# Reshaping a minibinder against a 2Fe-2S ferredoxin

Target, the 2Fe-2S ferredoxin of Buchnera aphidicola subsp. Acyrthosiphon pisum: MPKVLFLPHKILLPKSIECEAQTGETILTVALRNNIKLEHACEQSCACSTCHCIIKKGFFSLSGWSEKEDDILDKAWGLQSESRLSCQAVIGKSDIEVEIPLYNLNYTVEY

Starting binder, 64 residues in three helices: SEEDELYEKVRALYLRLMKREGKKGMTKREAMEETLRILREQEDISEEMFERIRSRLERFVANN

The predicted pose of the binder on its target:
Amino acid sequence: MPKVLFLPHKILLPKSIECEAQTGETILTVALRNNIKLEHACEQSCACSTCHCIIKKGFFSLSGWSEKEDDILDKAWGLQSESRLSCQAVIGKSDIEVEIPLYNLNYTVEY
Amino acid sequence: SEEDELYEKVRALYLRLMKREGKKGMTKREAMEETLRILREQEDISEEMFERIRSRLERFVANN
């Protein structure tokens, strides 16, 4: 079973946590069932960037992104080459490492 | 194949970088090099597989 390592996050996750996952799950689903409160203001509809995450290992093992996901990511704070929307990134066969950016929290303040 | 699937995702990342950064001065060579750096850093693949992917991306970049 693939594993997802969520790296430490100053607010959400003081120490890293390694989670078991299944191929076919989104990164967001894995985070939520492990009590990592990753923002998801648009209910996973690919309409906002609050579920933005950065893949530090295993980027190419995840499902591909749509042009819609990529257009939304273009506006995210802290955008990097390895950025994905965790609600759209489907886990494949490889272990992955995920960083949650601090900027996600800024988009949810007013909603 | 495994190589074909990986190549398609590598090409997708190159195209992502050109869309985002091409107008800001990033050259095709720079985008290709950044894409390949990420591939090397993130994936545990053989040198042979890496070089095959690099060659395929180089041909794509040269033709587009």
């Amino acid at each position: 079973m693939p594993k997802v390592l969520f790296l430490p996050h100053k607010i959400l996750l003081p120490k890293s946590i390694e989670c078991e996952a299944q191929t076919g799950e989104t990164i967001l689903t894995v985070a939520l069932r492990n009590n990592i409160k990753l923002e998801h203001a648009c209910e996973q509809s690919c309409a906002c960037s609050t579920c933005h995450c950065i893949i530090k290992k295993g980027f190419f093992s995840l499902s591909g992104w749509s042009e819609k996901e990529d257009d939304i990511l273009d506006k995210a704070w802290g955008l990097q080459s390895e950025s994905r929307l965790s609600c759209q990134a489907v886990i494949g066969k490889s272990d992955i490492e995920v960083e949650i950016p601090l900027y996600n929290l800024n988009y949810t303040v007013e909603y | 194949s495994e190589e074909d699937e990986l190549y398609e995702k590598v090409r997708a990342l190159y195209l992502r970088l050109m869309k985002r950064e091409g107008k800001k001065g990033m050259t095709k060579r720079e985008a290709m090099e950044e894409t390949l750096r990420i591939l090397r850093e993130q994936e545990d693949i053989s040198e042979e597989m890496f070089e095959r992917i690099r060659s395929r991306l180089e041909r794509f970049v040269a033709n587009n």

The site centers on the target's aromatic Phe59, Phe60 and Trp65, covered by binder helix 1 and the end of helix 2. Around them lie the acidic Asp70 and Asp74, the Leu79–Glu82 loop, and accessible backbone at Lys57 and Gly58. Residues numbered 55 or above are the target's unless stated otherwise; lower numbers are the binder's.

Structures and outcomes alike are predictions, with no measured affinities behind them. Each trial modifies the incumbent, the best design so far.

## Trial 1: Ile38→Arg, Leu39→Val, Gln42→Lys, Glu43→Trp

Ile38 and Leu39 rest against Phe60, while the loop residues Gln42 and Glu43 hydrogen-bond to target backbone between Ile55 and Phe60. The variant is predicted to bind far worse. No reliable pose emerges, so the cause is uncertain, though placing arginine's charge in a hydrophobic contact is a plausible culprit.

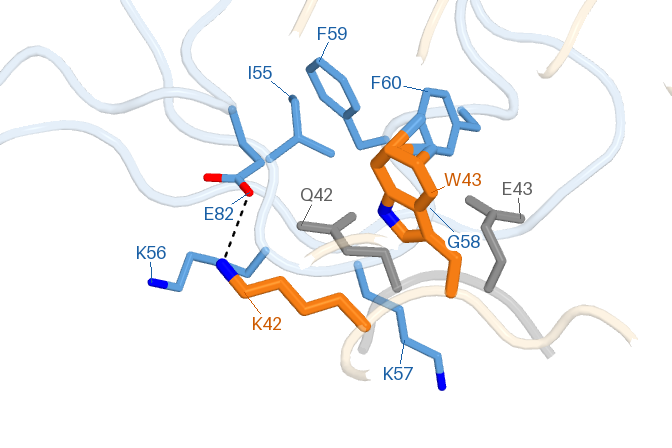
Gln42→Lys and Glu43→Trp near target Ile55–Phe60, with old side chains gray, new ones orange and target residues blue. Dashes in these pictures mark polar contacts in a single prediction; the text goes by what most predictions agree on, which may be fewer bonds.

## Trial 2: Leu13→Gln, Glu41→Ala, Gln42→Thr

Leu13 touches all three aromatics, Glu41 grazes Lys57, and Gln42 bonds to nearby target backbone. The calculation favors these swaps, making this the incumbent. Gln13 keeps the aromatic packing and adds a hydrogen bond to Ser81's backbone; Ala41 and Thr42 bond through their own backbones to Lys57 and Gly58. Glutamine may suit an aromatic patch with a polar rim, but its contribution is not isolated.

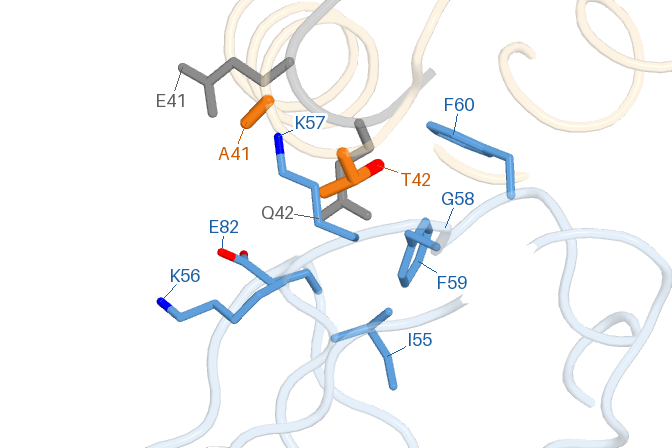
Gln42→Thr and Glu41→Ala beside target Lys56, Lys57, Gly58 and Phe59.

## Trial 3: Glu21→Phe, Lys23→Pro, binder Phe60→Tyr

Glu21, on helix 1, sits near the like-charged Asp74; the other two make no lasting target contact. The result is slightly inferior by the score. Phe21 only brushes Leu79 and Ser81, and Arg16 loses its salt bridge to Asp70, perhaps outweighing the relief from repulsion.

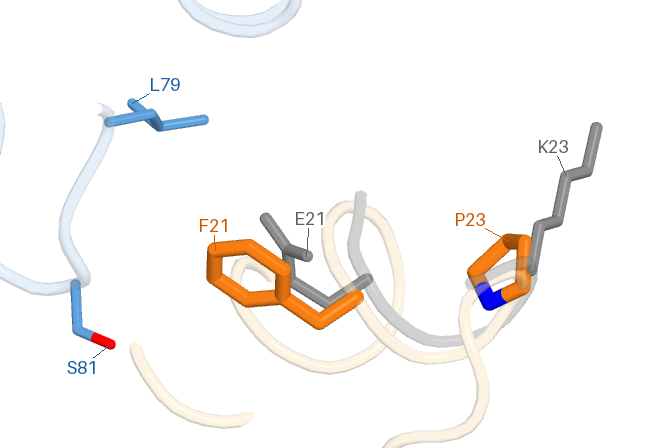
Glu21→Phe and Lys23→Pro with target Leu79 and Ser81.

## Trial 4: Leu17→Thr, Glu21→Phe, Glu34→Asp, Arg52→Ala

Leu17 and Glu34 contact Ser81, Glu21 neighbors Asp74, and Arg52 lies off the interface. Predicted binding is essentially unchanged, and the incumbent stays. Phe21 now lies against Leu79, Gln80 and Ser81, and Asp34 keeps a hydrogen bond to Ser81. Thr17's lighter contact and rearranged salt bridges may cancel any gain.

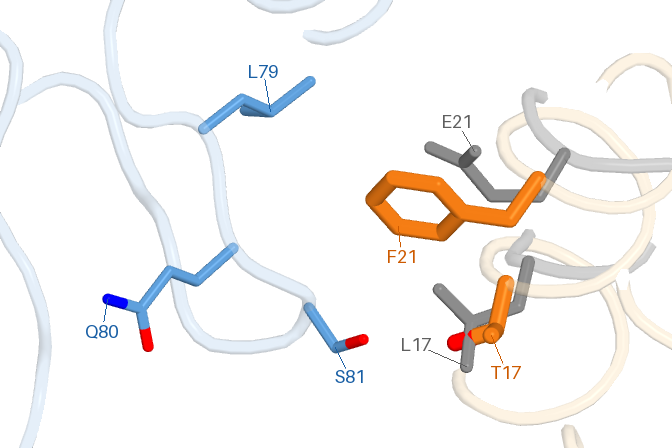
Glu21→Phe and Leu17→Thr with target Leu79, Gln80 and Ser81.

## Trial 5: Ala12→Lys, Gln13→Leu, Thr27→Ser, Ala41→Glu

Ala12 grazes Trp65, Gln13 links the aromatics to Ser81, Ala41 bonds to Lys57, and Thr27 has no steady partner. The calculation finds little difference, so nothing carries forward. Leu13 gives up the Ser81 bond, while Lys12 lies along Trp65 and bonds to its backbone. Either leucine costs little here or the other swaps compensate.

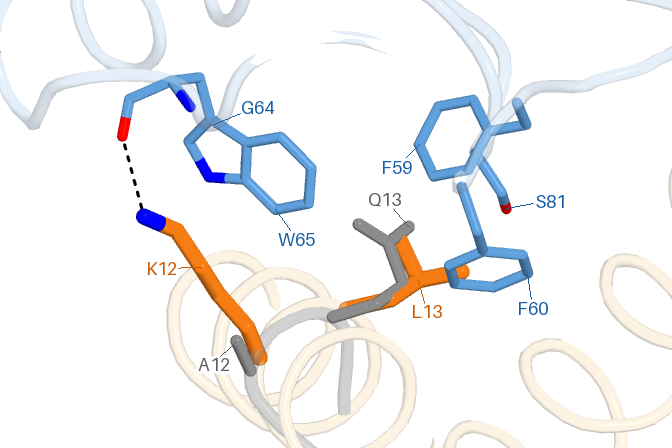
Gln13→Leu and Ala12→Lys with target Phe59, Phe60, Trp65 and Ser81.

## Trial 6: Glu33→Met, Glu34→Asp, Glu43→Pro, Glu51→Asn

Glu34 bonds to Ser81 close to Glu82, and Glu43 to the backbone of Phe59 and Phe60; Glu33 and Glu51 lack steady contacts. Predicted binding strengthens slightly, giving a new incumbent. Asp34 holds Ser81 without approaching Glu82. Pro43 forfeits the backbone bonds, but Ala41 gains one with Gly58. Shedding negative charge may also help against this acidic site.

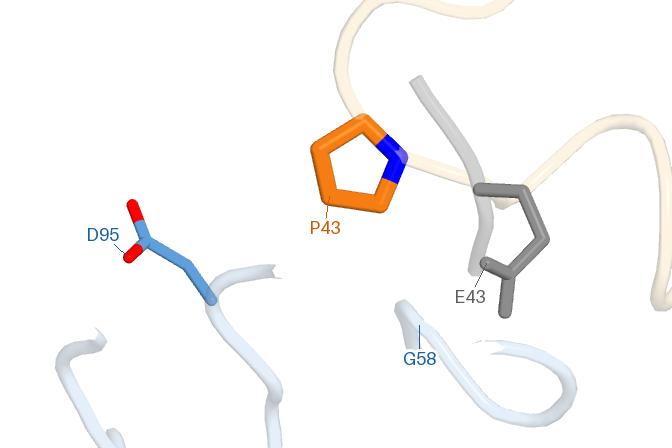
Glu43→Pro near target Gly58 and Asp95, with the old binder laid onto the new pose.

## Trial 7: Lys9→Gln, Gln13→Ile, Ile38→Phe

All three original residues touch Phe60, and Lys9 also bonds to its backbone. The calculation strongly disfavors the combination and yields no trustworthy pose. Branched isoleucine and bulky phenylalanine might crowd the aromatic center, but there are no contacts to confirm this.

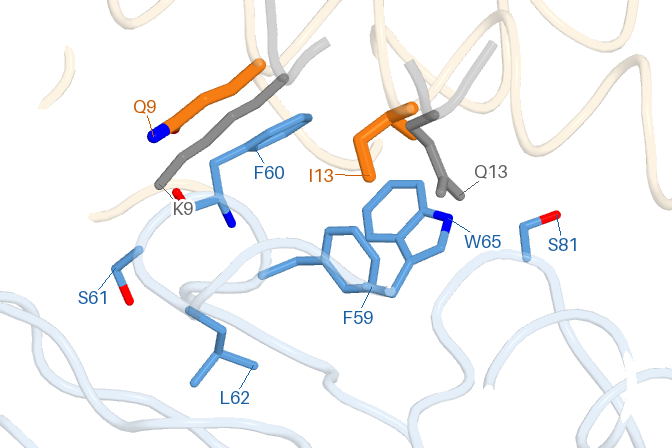
Gln13→Ile and Lys9→Gln with target Phe59, Phe60, Trp65 and Ser81.

## Trial 8: Gln13→Leu, Leu17→Glu, Lys24→Met, Leu39→Val

Gln13 and Leu17 contact Ser81, Lys24 skims Asp74 and Leu79, and Leu39 leans on Phe60. This design is predicted to bind worse. Glu17 and Met24 both engage Ser81, yet the bonds from positions 13 and 20 to that loop's backbone disappear. Those losses, the added acid or the smaller Val39 could be responsible.

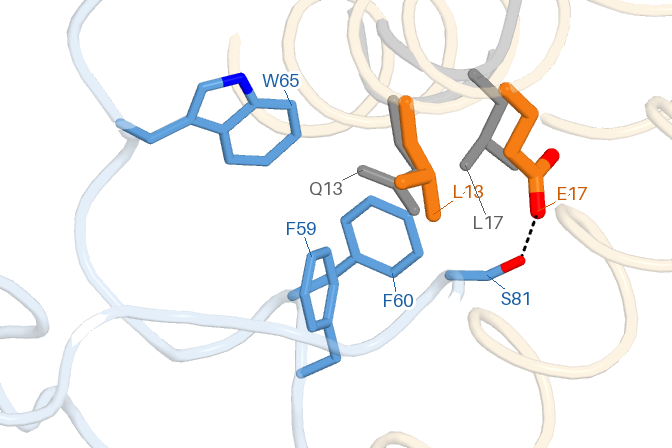
Gln13→Leu and Leu17→Glu with target Phe59, Phe60, Trp65 and Ser81.

## Trial 9: Lys9→Ala, Arg20→Tyr, Lys24→Leu

Lys9 and Arg20 bond to the backbones of Phe60 and Gln80 respectively, and Lys24 lightly touches Asp74 and Leu79. The swaps are predicted to weaken binding. Tyr20 bonds to Asp70 and Leu24 meets Leu79, but both backbone bonds go. Removing three positive charges probably suits this acidic surface poorly.

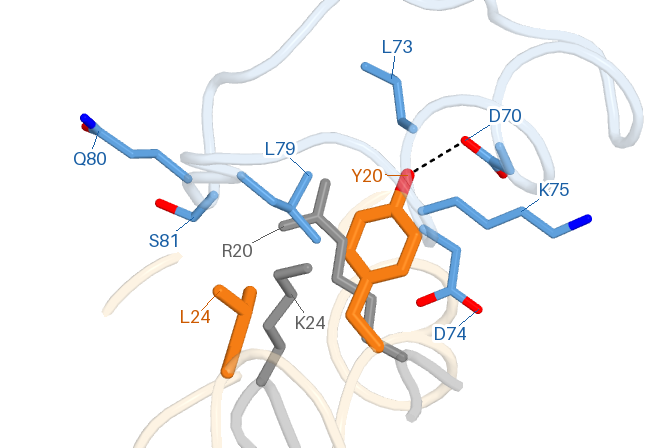
Arg20→Tyr and Lys24→Leu with target Asp70, Asp74, Leu79 and Gln80.

## Trial 10: Tyr7→Phe, Leu17→Thr, Glu21→Phe, Lys23→Pro

Leu17 touches Ser81, and Glu21 bonds through its backbone to Asp74 despite their like charges; Tyr7 and Lys23 lack steady partners. The variant is slightly superior by the score and becomes the incumbent. Phe21 covers Leu79–Ser81, and Arg20 gains a salt bridge to Asp74. Smaller Thr17 may make room for the ring, though the same pair brought no net gain in trial 4, so context seems to matter.

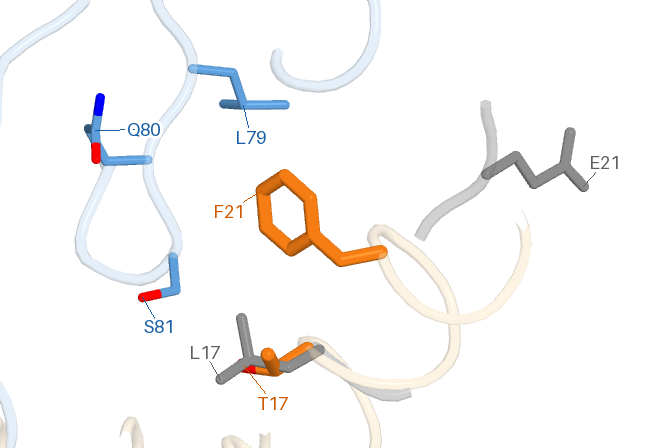
Glu21→Phe and Leu17→Thr at target Leu79–Ser81, with the old binder laid onto the new pose.

## Trial 11: Phe7→Tyr, Gln13→Asn, Glu48→Ser, binder Phe60→Tyr

Of these, only Gln13 steadily touches the target, spanning the aromatics and Ser81. The calculation disfavors the variant. Asn13 retains the packing but loses the Ser81 hydrogen bond, suggesting that an amide one methylene shorter cannot reach. The other swaps could still act through the fold.

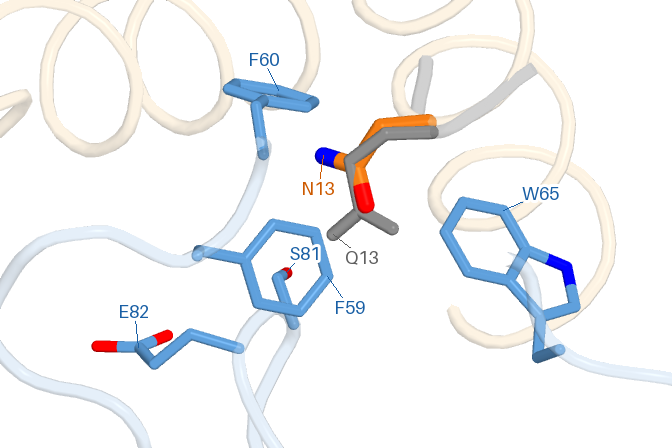
Gln13→Asn with target Phe59, Phe60, Trp65 and Ser81.

## Trial 12: Gln13→Met, Asp34→Arg, Arg37→Lys

Gln13 and Asp34 bond to Ser81, and Arg37, on helix 2, pairs with Glu82. Predicted binding weakens. Arg34 takes over the Glu82 salt bridge as Lys37 disengages, while Met13 only packs against the aromatics. Ser81's backbone loses its bonds from both position 13 and Arg16, a likely cost.

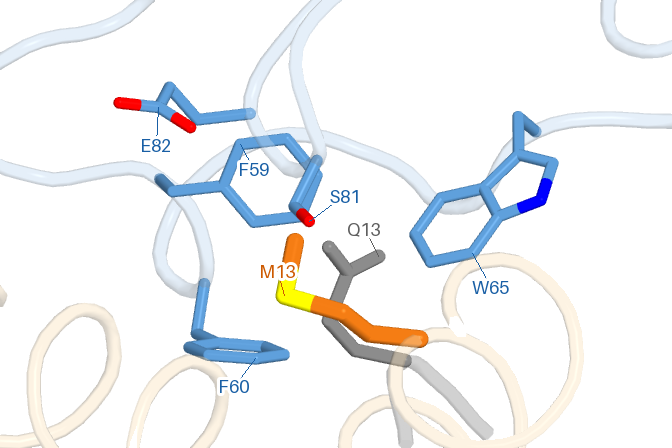
Gln13→Met with target Phe59, Phe60, Trp65 and Ser81.

## Trial 13: Lys9→Trp, Gln13→Phe, Thr35→Phe

Lys9 and Gln13 lie against Phe60, which Thr35 scarcely reaches. The outcome is far inferior by the score. Trp9 and Phe13 spread across the aromatic patch, but the bond from position 13 to Ser81 goes, Leu6 leaves Phe60, Ala12 leaves Trp65, and Arg16 releases Ser83. The large rings may lever helix 1 out of place.

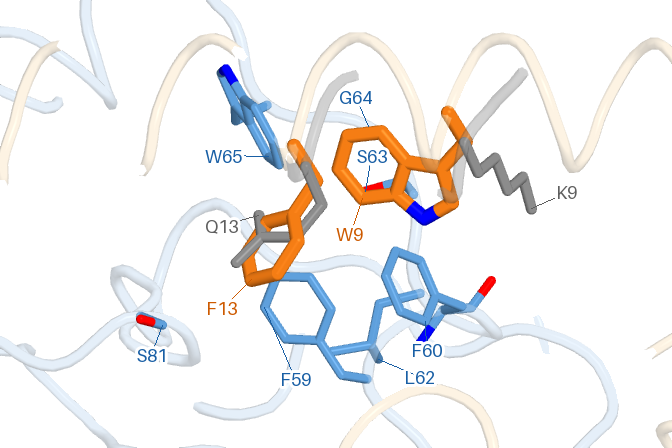
Gln13→Phe and Lys9→Trp with target Phe59, Phe60, Gly64, Trp65 and Ser81.

## Trial 14: Gln13→Phe, Thr17→Leu, Met33→Glu, Pro43→Glu

Gln13 bonds to Ser81, Thr17 grazes it, Pro43 brushes Gly58 and Asp95, and Met33 has no steady contact. The design is predicted to bind much worse. Glu43 recovers its backbone bonds, yet Leu6 and Ala12 disengage again. Phe13 is the swap shared with trial 13, which points to its bulk without proving the case.

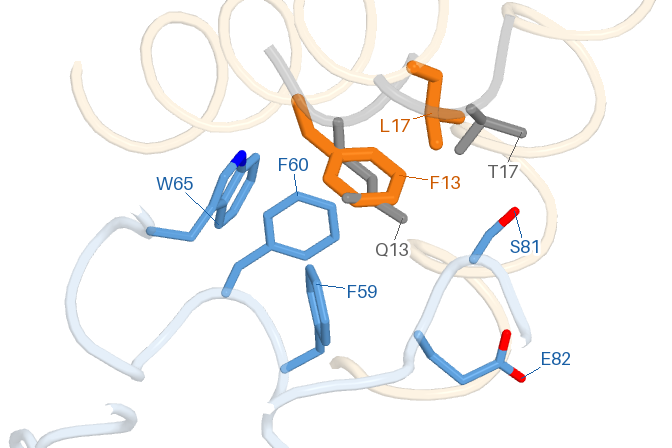
Gln13→Phe and Thr17→Leu with target Phe59, Phe60, Trp65 and Ser81.

## Trial 15: Gln13→Leu, Phe21→Glu, Ala41→Glu, Pro43→Glu

Gln13 and Phe21 hold the Ser81 loop, while Ala41 and, faintly, Pro43 contact Gly58. These returns to starting residues are disfavored by the calculation. Glu43 regains its backbone bonds, but Leu13 lacks the Ser81 bond, Glu21 finds no steady partner, and Arg37 loses Glu82. Less grip on that loop and three extra acids plausibly share the blame.

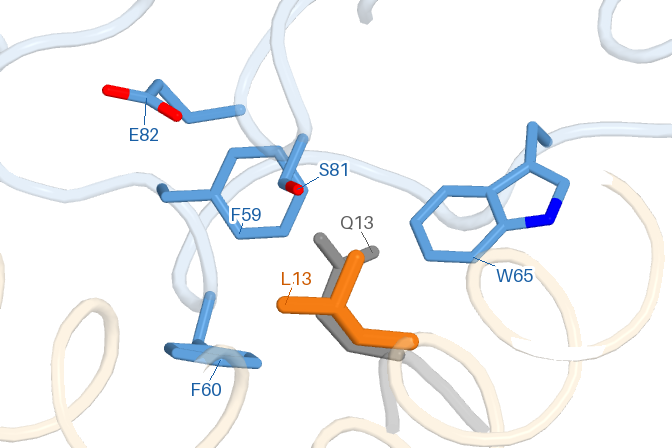
Gln13→Leu with target Phe59, Phe60, Trp65 and Ser81.

## The resulting design and what the target wants

The best design comes from trial 10 and carries the swaps of trials 2, 6 and 10. It has a confidently modelled interface and is predicted to bind far better than the start.

Final sequence: SEEDELFEKVRAQYLRTMKRFGPKGMTKREAMMDTLRILRATPDISEEMFNRIRSRLERFVANN

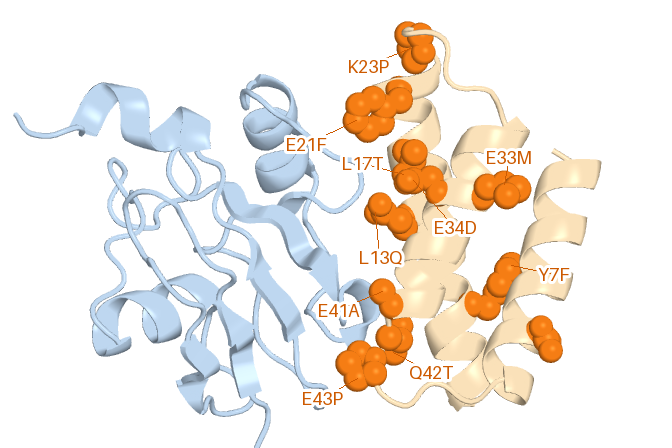
The final complex, with the target pale blue, the binder pale orange and side chains that differ from the start as orange spheres.

The predictions favor modest aliphatic side chains around the aromatic center: Leu6, Val10, Ile38 and Leu39 against Phe60, and Ala12 against Trp65. Lys9 and Gln13 combine packing with hydrogen bonds to target backbone. Glutamine appears the best fit at position 13, although leucine held level in one combination.

Around the rim, they favor arginines at 16, 20 and 37 facing Asp70, Asp74 and Glu82, a ring at 21 over Leu79–Ser81 beside a small residue at 17, a hydrogen-bonding partner for Ser81 at 34, and alanine at 41 pairing backbones with Gly58.

They disfavor designs that add bulky rings at 9, 13 or 38, put charge at 38, or strip positive charge from the binding face. Because every swap came with others, these preferences for individual positions remain inferences.